# Fitting a helical minibinder to a charged oxidoreductase surface

How can a small protein grip a surface crowded with arginine and lysine? Charged groups and exposed backbone are comfortable in water, so a binder that covers them has to replace the partners they lose. That was the problem posed by this site on a nitroreductase family deazaflavin-dependent oxidoreductase from a Deltaproteobacteria bacterium.

The target sequence: MSRLKPHPIFTPMNLKEGSSVVAHLTTIGRKTGQPRTVELRFVYYRGRFYASSSRVQGKHWCQNMLKNPAVEMKVKGETVACIATRVTDDDLRTEILTSRASPRDMDRVVFEIKPRS

The starting 72-residue minibinder: QSYEELYDLLMPVVERFLASMPFKSPAARQRARNKLQGKIEDFLQDYQEAAQRGEEESAEALAAKFEKLIAQ

Folding the sequences together gives this model.
């Protein structure tokens, strides 16, 4: 947790640590190869965005990312190439799901969206 | 019709639902609220997929549908 380095590409956006941010996520459709965009509420932490879902099997954005982790984030008009990974660290998952700005139940799967470069 | 507008539309439905129920503790109420906020997220994610297929609904219809969903 404490070893996460802030990624500088989002620094100019002046986002608060642990805040809730609504942004667009574009995934590659697992069946079509076509881009699919969803608007989600994310928790922002150390240059990364975190989103969650309880129905991963029923969500295209989740299944697309599990097959192809290359995604794009559009935040405040800026499009950034990112890598999506499922959060398996229980301490990080708990910190995200219990964030003050966007608290959720603990049964949800959490994804980390991190800039590629 | 933006995500934020729809989320703000559905939060009063959650608050009314919580207000209609007895809870054993403030912590139990907060856990229920957290779960219902997650249900808003899941509902809006599903709606976005339906809207992309041309299955758009009015804000009023969405709120009524969500209210039925959480009241079951």
């Amino acid at each position: 947790m404490s070893r996460l380095k802030p990624h500088p590409i989002f620094t100019p956006m002046n986002l608060k640590e642990g805040s809730s941010v609504v942004a667009h996520l574009t995934t590659i459709g697992r069946k079509t190869g076509q881009p699919r965009t969803v608007e989600l509420r994310f928790v922002y932490y150390r240059g990364r965005f975190y989103a969650s879902s309880s129905r991963v099997q029923g969500k295209h954005w989740c299944q697309n990312m599990l097959k192809n982790p290359a995604v794009e984030m559009k935040v405040k008009g800026e499009t950034v190439a990112c890598i999506a990974t499922r959060v398996t660290d229980d301490d990080l998952r708990t910190e995200i799901l219990t964030s003050r700005a966007s608290p959720r139940d603990m049964d949800r799967v959490v994804f980390e969206i991190k800039p590629r470069s | 019709q933006s995500y934020e507008e729809l989320y703000d539309l559905l939060m009063p439905v959650v608050e009314r639902f919580l207000a209609s129920m007895p809870f054993k503790s403030p912590a139990a109420r907060q856990r229920a609220r957290n779960k219902l906020q997650g249900k808003i997220e899941d509902f809006l994610q599903d709606y976005q997929e339906a809207a992309q297929r041309g299955e758009e609904e009015s804000a009023e219809a969405l709120a009524a549908k969500f209210e039925k969903l959480i009241a079951q």

Every structure and every effect on binding here was computed by a model that predicts complexes, and none was measured.

The site combined strand residues, including the target's R36 to R41, with helical H60 and W61 and loops bearing R55, K59, R104 and R108. The binder faced it with helix 2 and the beginning of helix 1. Each trial mutated the current lead, initially the starting design, and was compared with it.

## 1. Q48S

Q48S, in helix 2, gave a predicted gain. Glutamine had rested against the target's E39 and hydrogen-bonded to its backbone. Serine kept that bond, while the binder's E49 and Q52 gained packing with the target's V38 and T37. The shorter side chain perhaps let the helix settle closer to the strand. This variant became the current lead.

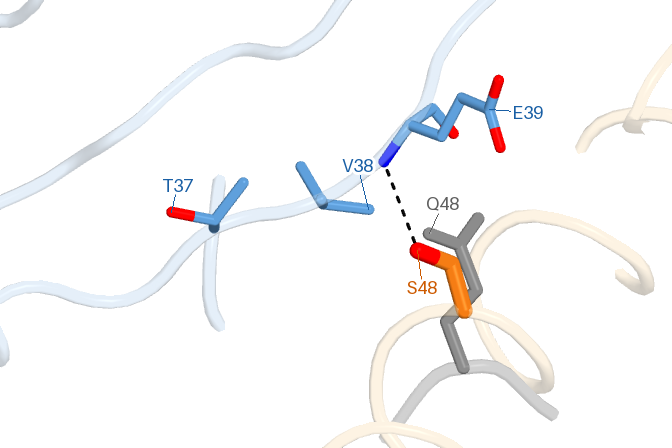
Q48S beside target T37, V38 and E39, with the old side chain gray, the new one orange and target residues blue. Here and below, any dashes link polar atoms that lie close in one sampled model; the discussion ignores those that don't recur across predictions.

## 2. E4R

With E4R, in helix 1, predicted affinity was essentially unchanged. Glutamate had touched the target's V22 and formed a salt bridge with its R41, whereas arginine found no stable partner. That bridge was apparently dispensable, or offset by new hydrogen bonds from helix 2. The current lead kept E4.

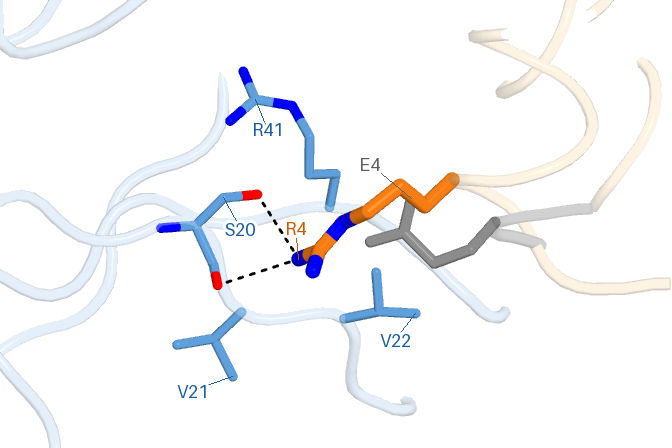
E4R with target V22 and R41.

## 3. Y3F

Y3F weakened predicted binding and was set aside. Phenylalanine lay against the same target residues as tyrosine had, V22, E39, L40 and R41. Chemically, only a hydroxyl was missing from this helix 1 position, and the contacts did not explain the loss.

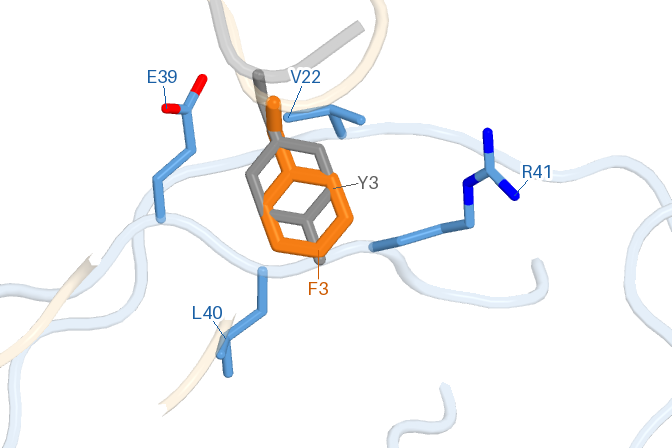
Y3F with target V22, E39, L40 and R41.

## 4. D42Y

D42Y brought a large predicted loss. From the middle of helix 2, aspartate had hydrogen-bonded to the target's S54, paired with its R108, and held its K59 through packing and a backbone hydrogen bond. With tyrosine, the complex could not be modelled reliably. A neutral ring was presumably a poor substitute for a compact anion among these basic loops, and D42 stayed.

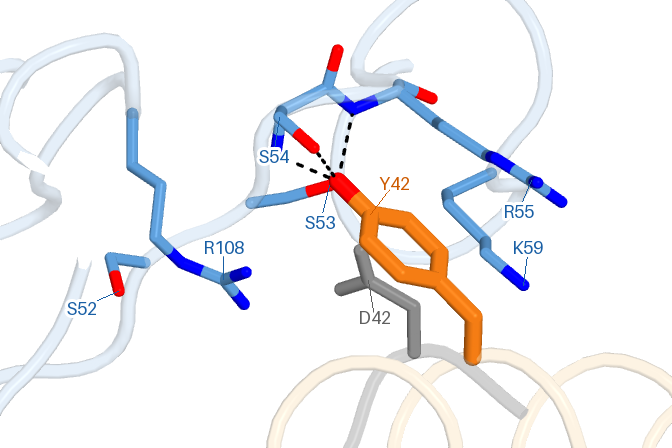
D42Y with target S54, R55, K59 and R108.

## 5. D42G

Predicted affinity also decreased sharply with D42G, which was discarded. Glycine retained the backbone hydrogen bond to the target's K59 but lost the links to S54 and R108. Since removing the side chain hurt too, bulk could not be the whole story. The carboxylate itself seemed important, although glycine may also have loosened the helix.

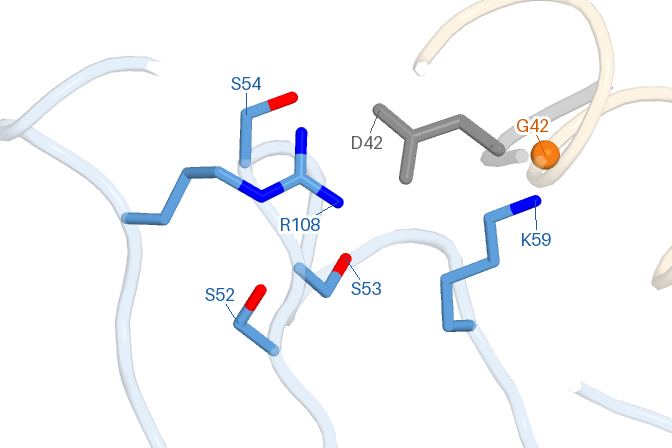
D42G with target S54, K59 and R108.

## 6. G38D

For G38D, predicted binding was much weaker. The binder's glycine, a turn before D42, had offered its backbone to the target's R108. Aspartate traded that hydrogen bond for a salt bridge to the target's R104 and a bond to the backbone of D105, but also approached the negative charge of D105. Repulsion and crowding plausibly outweighed the new bonds, so glycine remained.

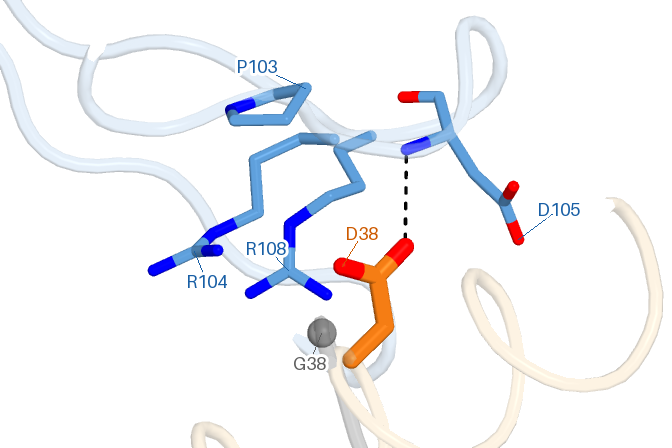
G38D with target R104, D105 and R108.

## 7. E41I and S48T

Together, E41I and S48T produced a large predicted loss, and neither was kept. The binder's E41 had formed salt bridges with the target's R41 and R104, while isoleucine merely leaned on its P103. Threonine preserved serine's hydrogen bond to the target's E39 backbone. Losing the charge was a likely cause, but the added methyl group at position 48 could also have contributed.

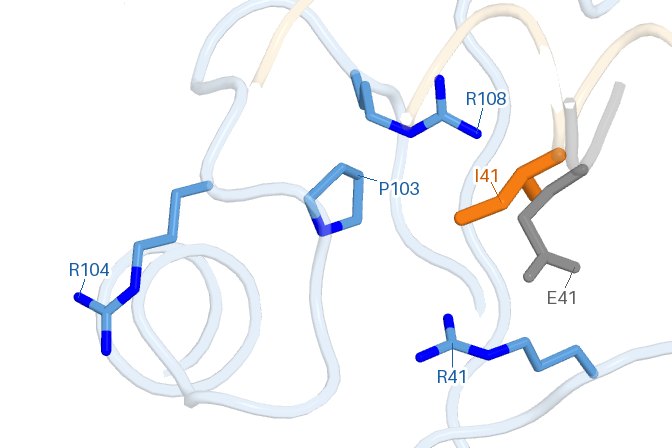
E41I with target R41, P103 and R104.

## 8. E41D

E41D left predicted affinity about level. The shorter acid still paired with the target's R104 but no longer reached its R41, against which the binder's Y7 now rested. Either length of acid apparently served here, perhaps because the link to R104 survived. The current lead retained glutamate.

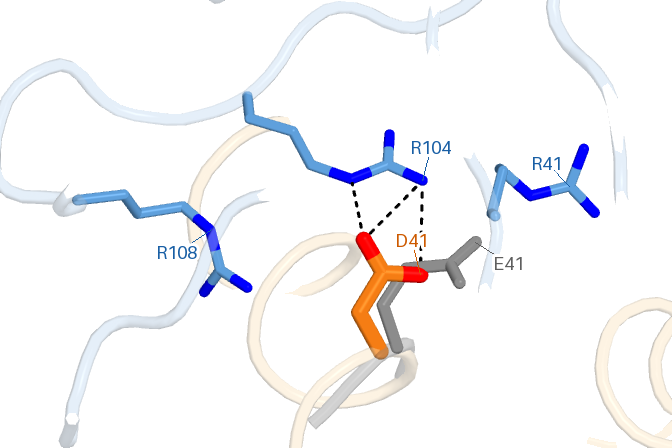
E41D with target R41 and R104.

## 9. D8A and Q52D

Predicted affinity increased with D8A and Q52D, and both were carried forward. Position 8, in helix 1, had no lasting target contact before or after. At binder position 52, aspartate stayed against the target's T37 but lacked glutamine's hydrogen bond to its backbone. Alanine may have steadied its helix, or the new acid may have suited the basic surroundings. The contacts could not settle which mutation mattered.

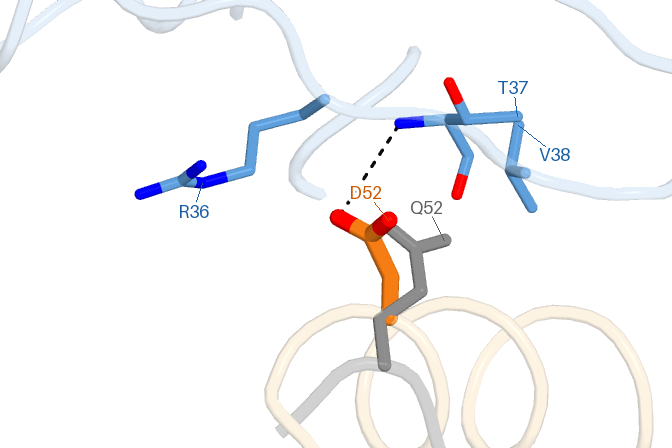
Q52D with target R36, T37 and V38.

## 10. Q37L

Q37L, in helix 2, made predicted binding stronger and joined the current lead. Like glutamine, leucine only grazed the target's P103 and R104, although the binder's S48 gained packing against the target's E39. Direct contacts offered little explanation, so the benefit may have come from leucine's preference for helices.

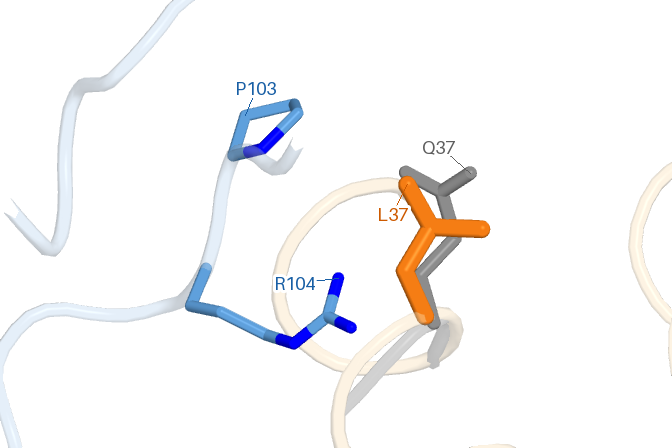
Q37L with target P103 and R104.

## 11. N34F and K35L

A predicted loss followed N34F and K35L, and the pair was dropped. Early in helix 2, phenylalanine took over asparagine's contact with the target's P103 and R104, and leucine took over lysine's contact with its D105. Hydrophobic groups may have suited this charged loop poorly, but the unchanged partners pointed to neither mutation in particular.

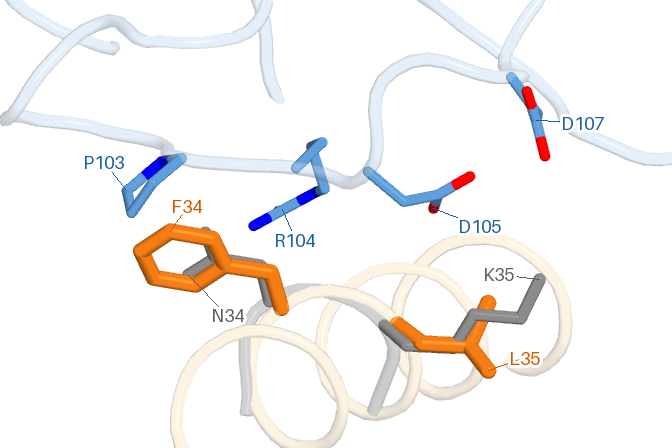
N34F and K35L with target P103, R104, D105 and D107.

## 12. D52I

Predicted affinity fell steeply with D52I. In the current lead's model, the binder's D52 did hydrogen-bond to the backbone of the target's T37. Isoleucine could only nestle against T37 and V38, and the binder's E49 lost its hold on the target's H60. This end of helix 2 seemed to prefer a polar side chain, and aspartate stayed.

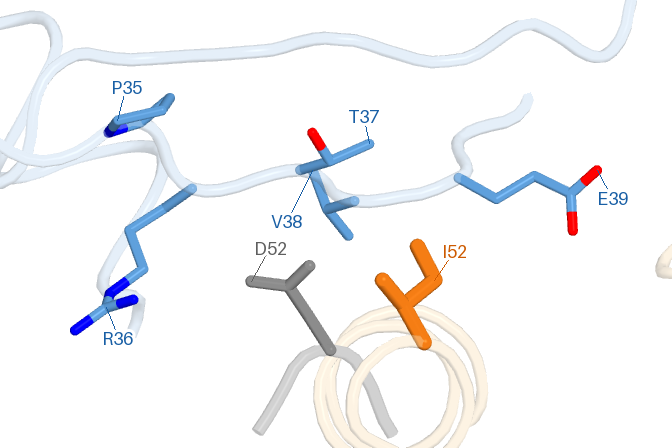
D52I with target T37 and V38.

## 13. D46E and S48Q

Combining D46E with S48Q made predicted binding far weaker, so both were rejected. The binder's D46 had formed salt bridges with the target's R55 and K59. Glutamate kept the R55 bridge but only touched K59. Glutamine still bonded to the target's E39 backbone but lacked serine's contact with V38. Reversing the first trial probably cost something, though the shares could not be separated.

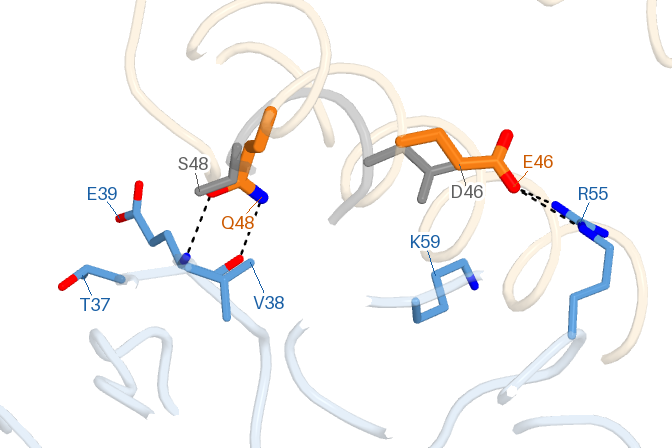
D46E and S48Q with target V38, E39, R55 and K59.

## 14. D46E and E49Q

D46E with E49Q caused a large predicted loss and was not retained. Again, glutamate at 46 paired with the target's R55 but not its K59. The binder's E49 had contacted the target's V38 and H60 and hydrogen-bonded to the backbones of H60 and W61, whereas glutamine held only H60. An amide may have accepted those bonds less well than a carboxylate, but neither mutation was tested alone.

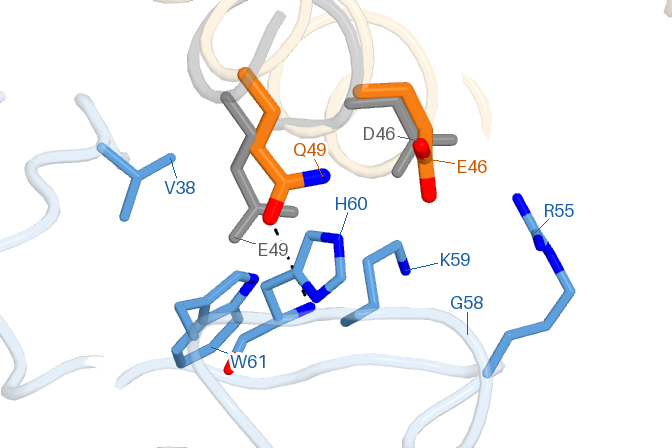
D46E and E49Q with target V38, K59, H60 and W61.

## 15. S48H

S48H decreased predicted affinity greatly. Serine had fitted against the target's V38 and E39 and bonded to the E39 backbone. Histidine lost that bond and made only glancing contact. As in the comparison with glutamine, a small polar group appeared to fit the strand better, and serine remained.

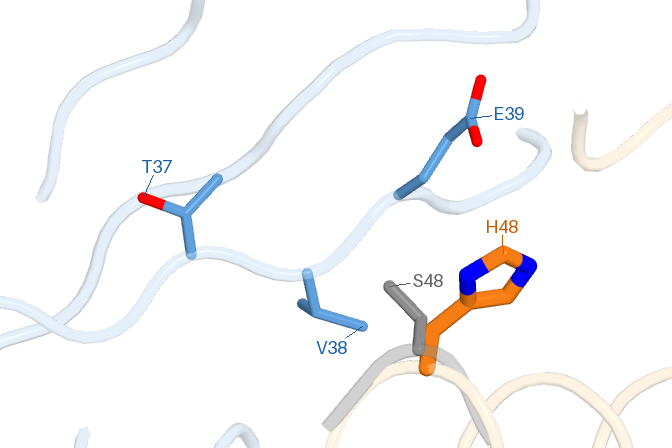
S48H with target T37, V38 and E39.

## 16. D42W

The predicted loss from D42W was large. As with tyrosine, no trustworthy arrangement of the complex emerged, so there were no new contacts to interpret. Tryptophan presumably could not replace aspartate's polar links to the target's S54 and R108. The current lead kept D42.

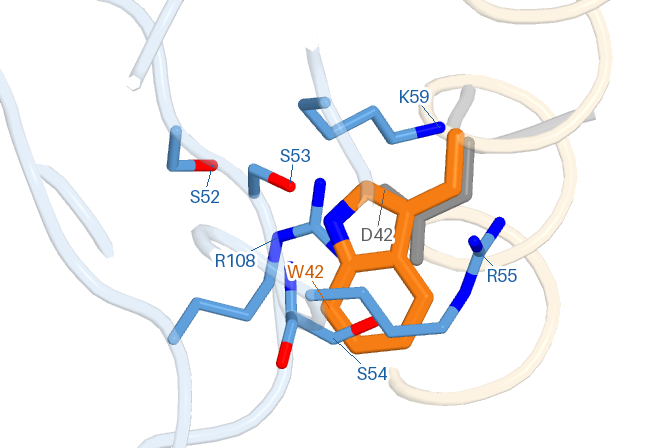
D42W, laid onto the earlier design's pose, with target S54, K59 and R108.

## 17. Q45L

With Q45L, predicted binding became much weaker. This helix 2 glutamine had lain against the target's L40 and W61 while hydrogen-bonding to W61 and the backbone of the target's S52. Leucine kept the packing and extended it to the target's V38, but the hydrogen bonds vanished. Even among hydrophobic neighbours, the amide seemed to earn its place, and it stayed.

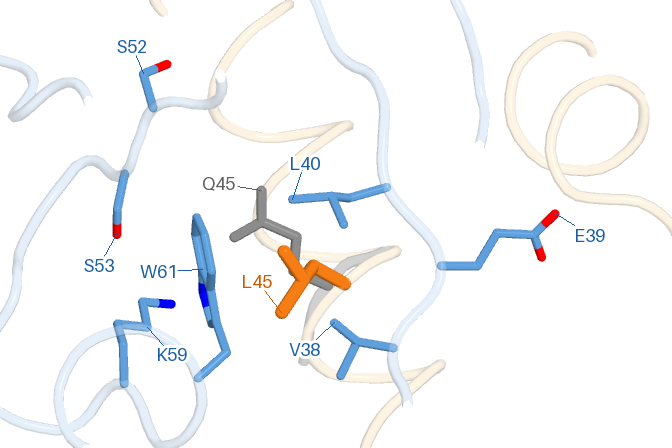
Q45L with target V38, L40, S52 and W61.

## 18. E4R and E49D

E4R with E49D lowered predicted affinity, and neither was adopted. Arginine touched the target's V22 but gave up the salt bridge to its R41. Aspartate still contacted the target's H60 but lost V38 and the bonds to the H60 and W61 backbones. Since E4R alone had changed little in an earlier lead, the shortened reach at position 49 was the likelier cause.

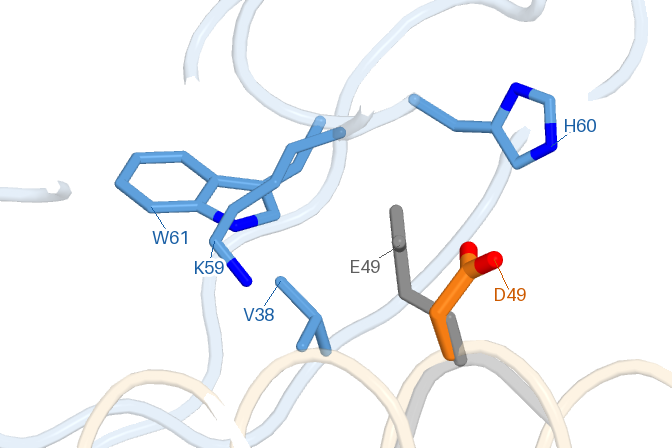
E49D with target V38, H60 and W61.

## What the target wanted

The best design came from trial 10 and carried D8A, Q37L, Q48S and Q52D. Its predicted binding was far stronger than that of the starting design, and its interface was modelled with confidence.

The final sequence: QSYEELYALLMPVVERFLASMPFKSPAARQRARNKLLGKIEDFLQDYSEAADRGEEESAEALAAKFEKLIAQ

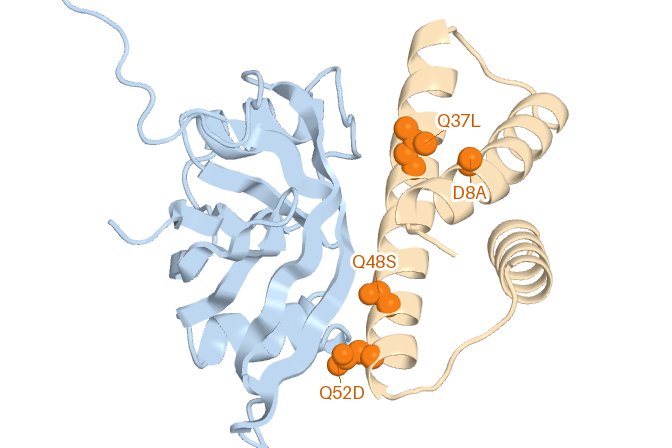
The final complex, with the target pale blue, the binder pale orange and side chains that differ from the start as orange spheres.

The predictions favored a polar face on helix 2, centred on the binder's D42 and Q45: a compact acid for the target's S54 and R108, and an amide for its S52 and W61. Beside the target's strand, they favored a small serine at binder position 48 and a polar residue such as aspartate at 52. They also preferred glycine at 38, tyrosine at 3 and leucine at the peripheral position 37.

Binder position 41 accepted either acid, and position 4 tolerated a charge reversal. Paired mutations suggested, less firmly, keeping D46 for the target's R55 and K59, E49 for its H60 and W61 backbone, and polar residues at 34 and 35.

The predictions argued against bulk at binder positions 42 and 48, removing the side chain at 42, placing an acid at 38 near the target's D105, and trading hydrogen bonds for hydrophobic contact at 45 or 52.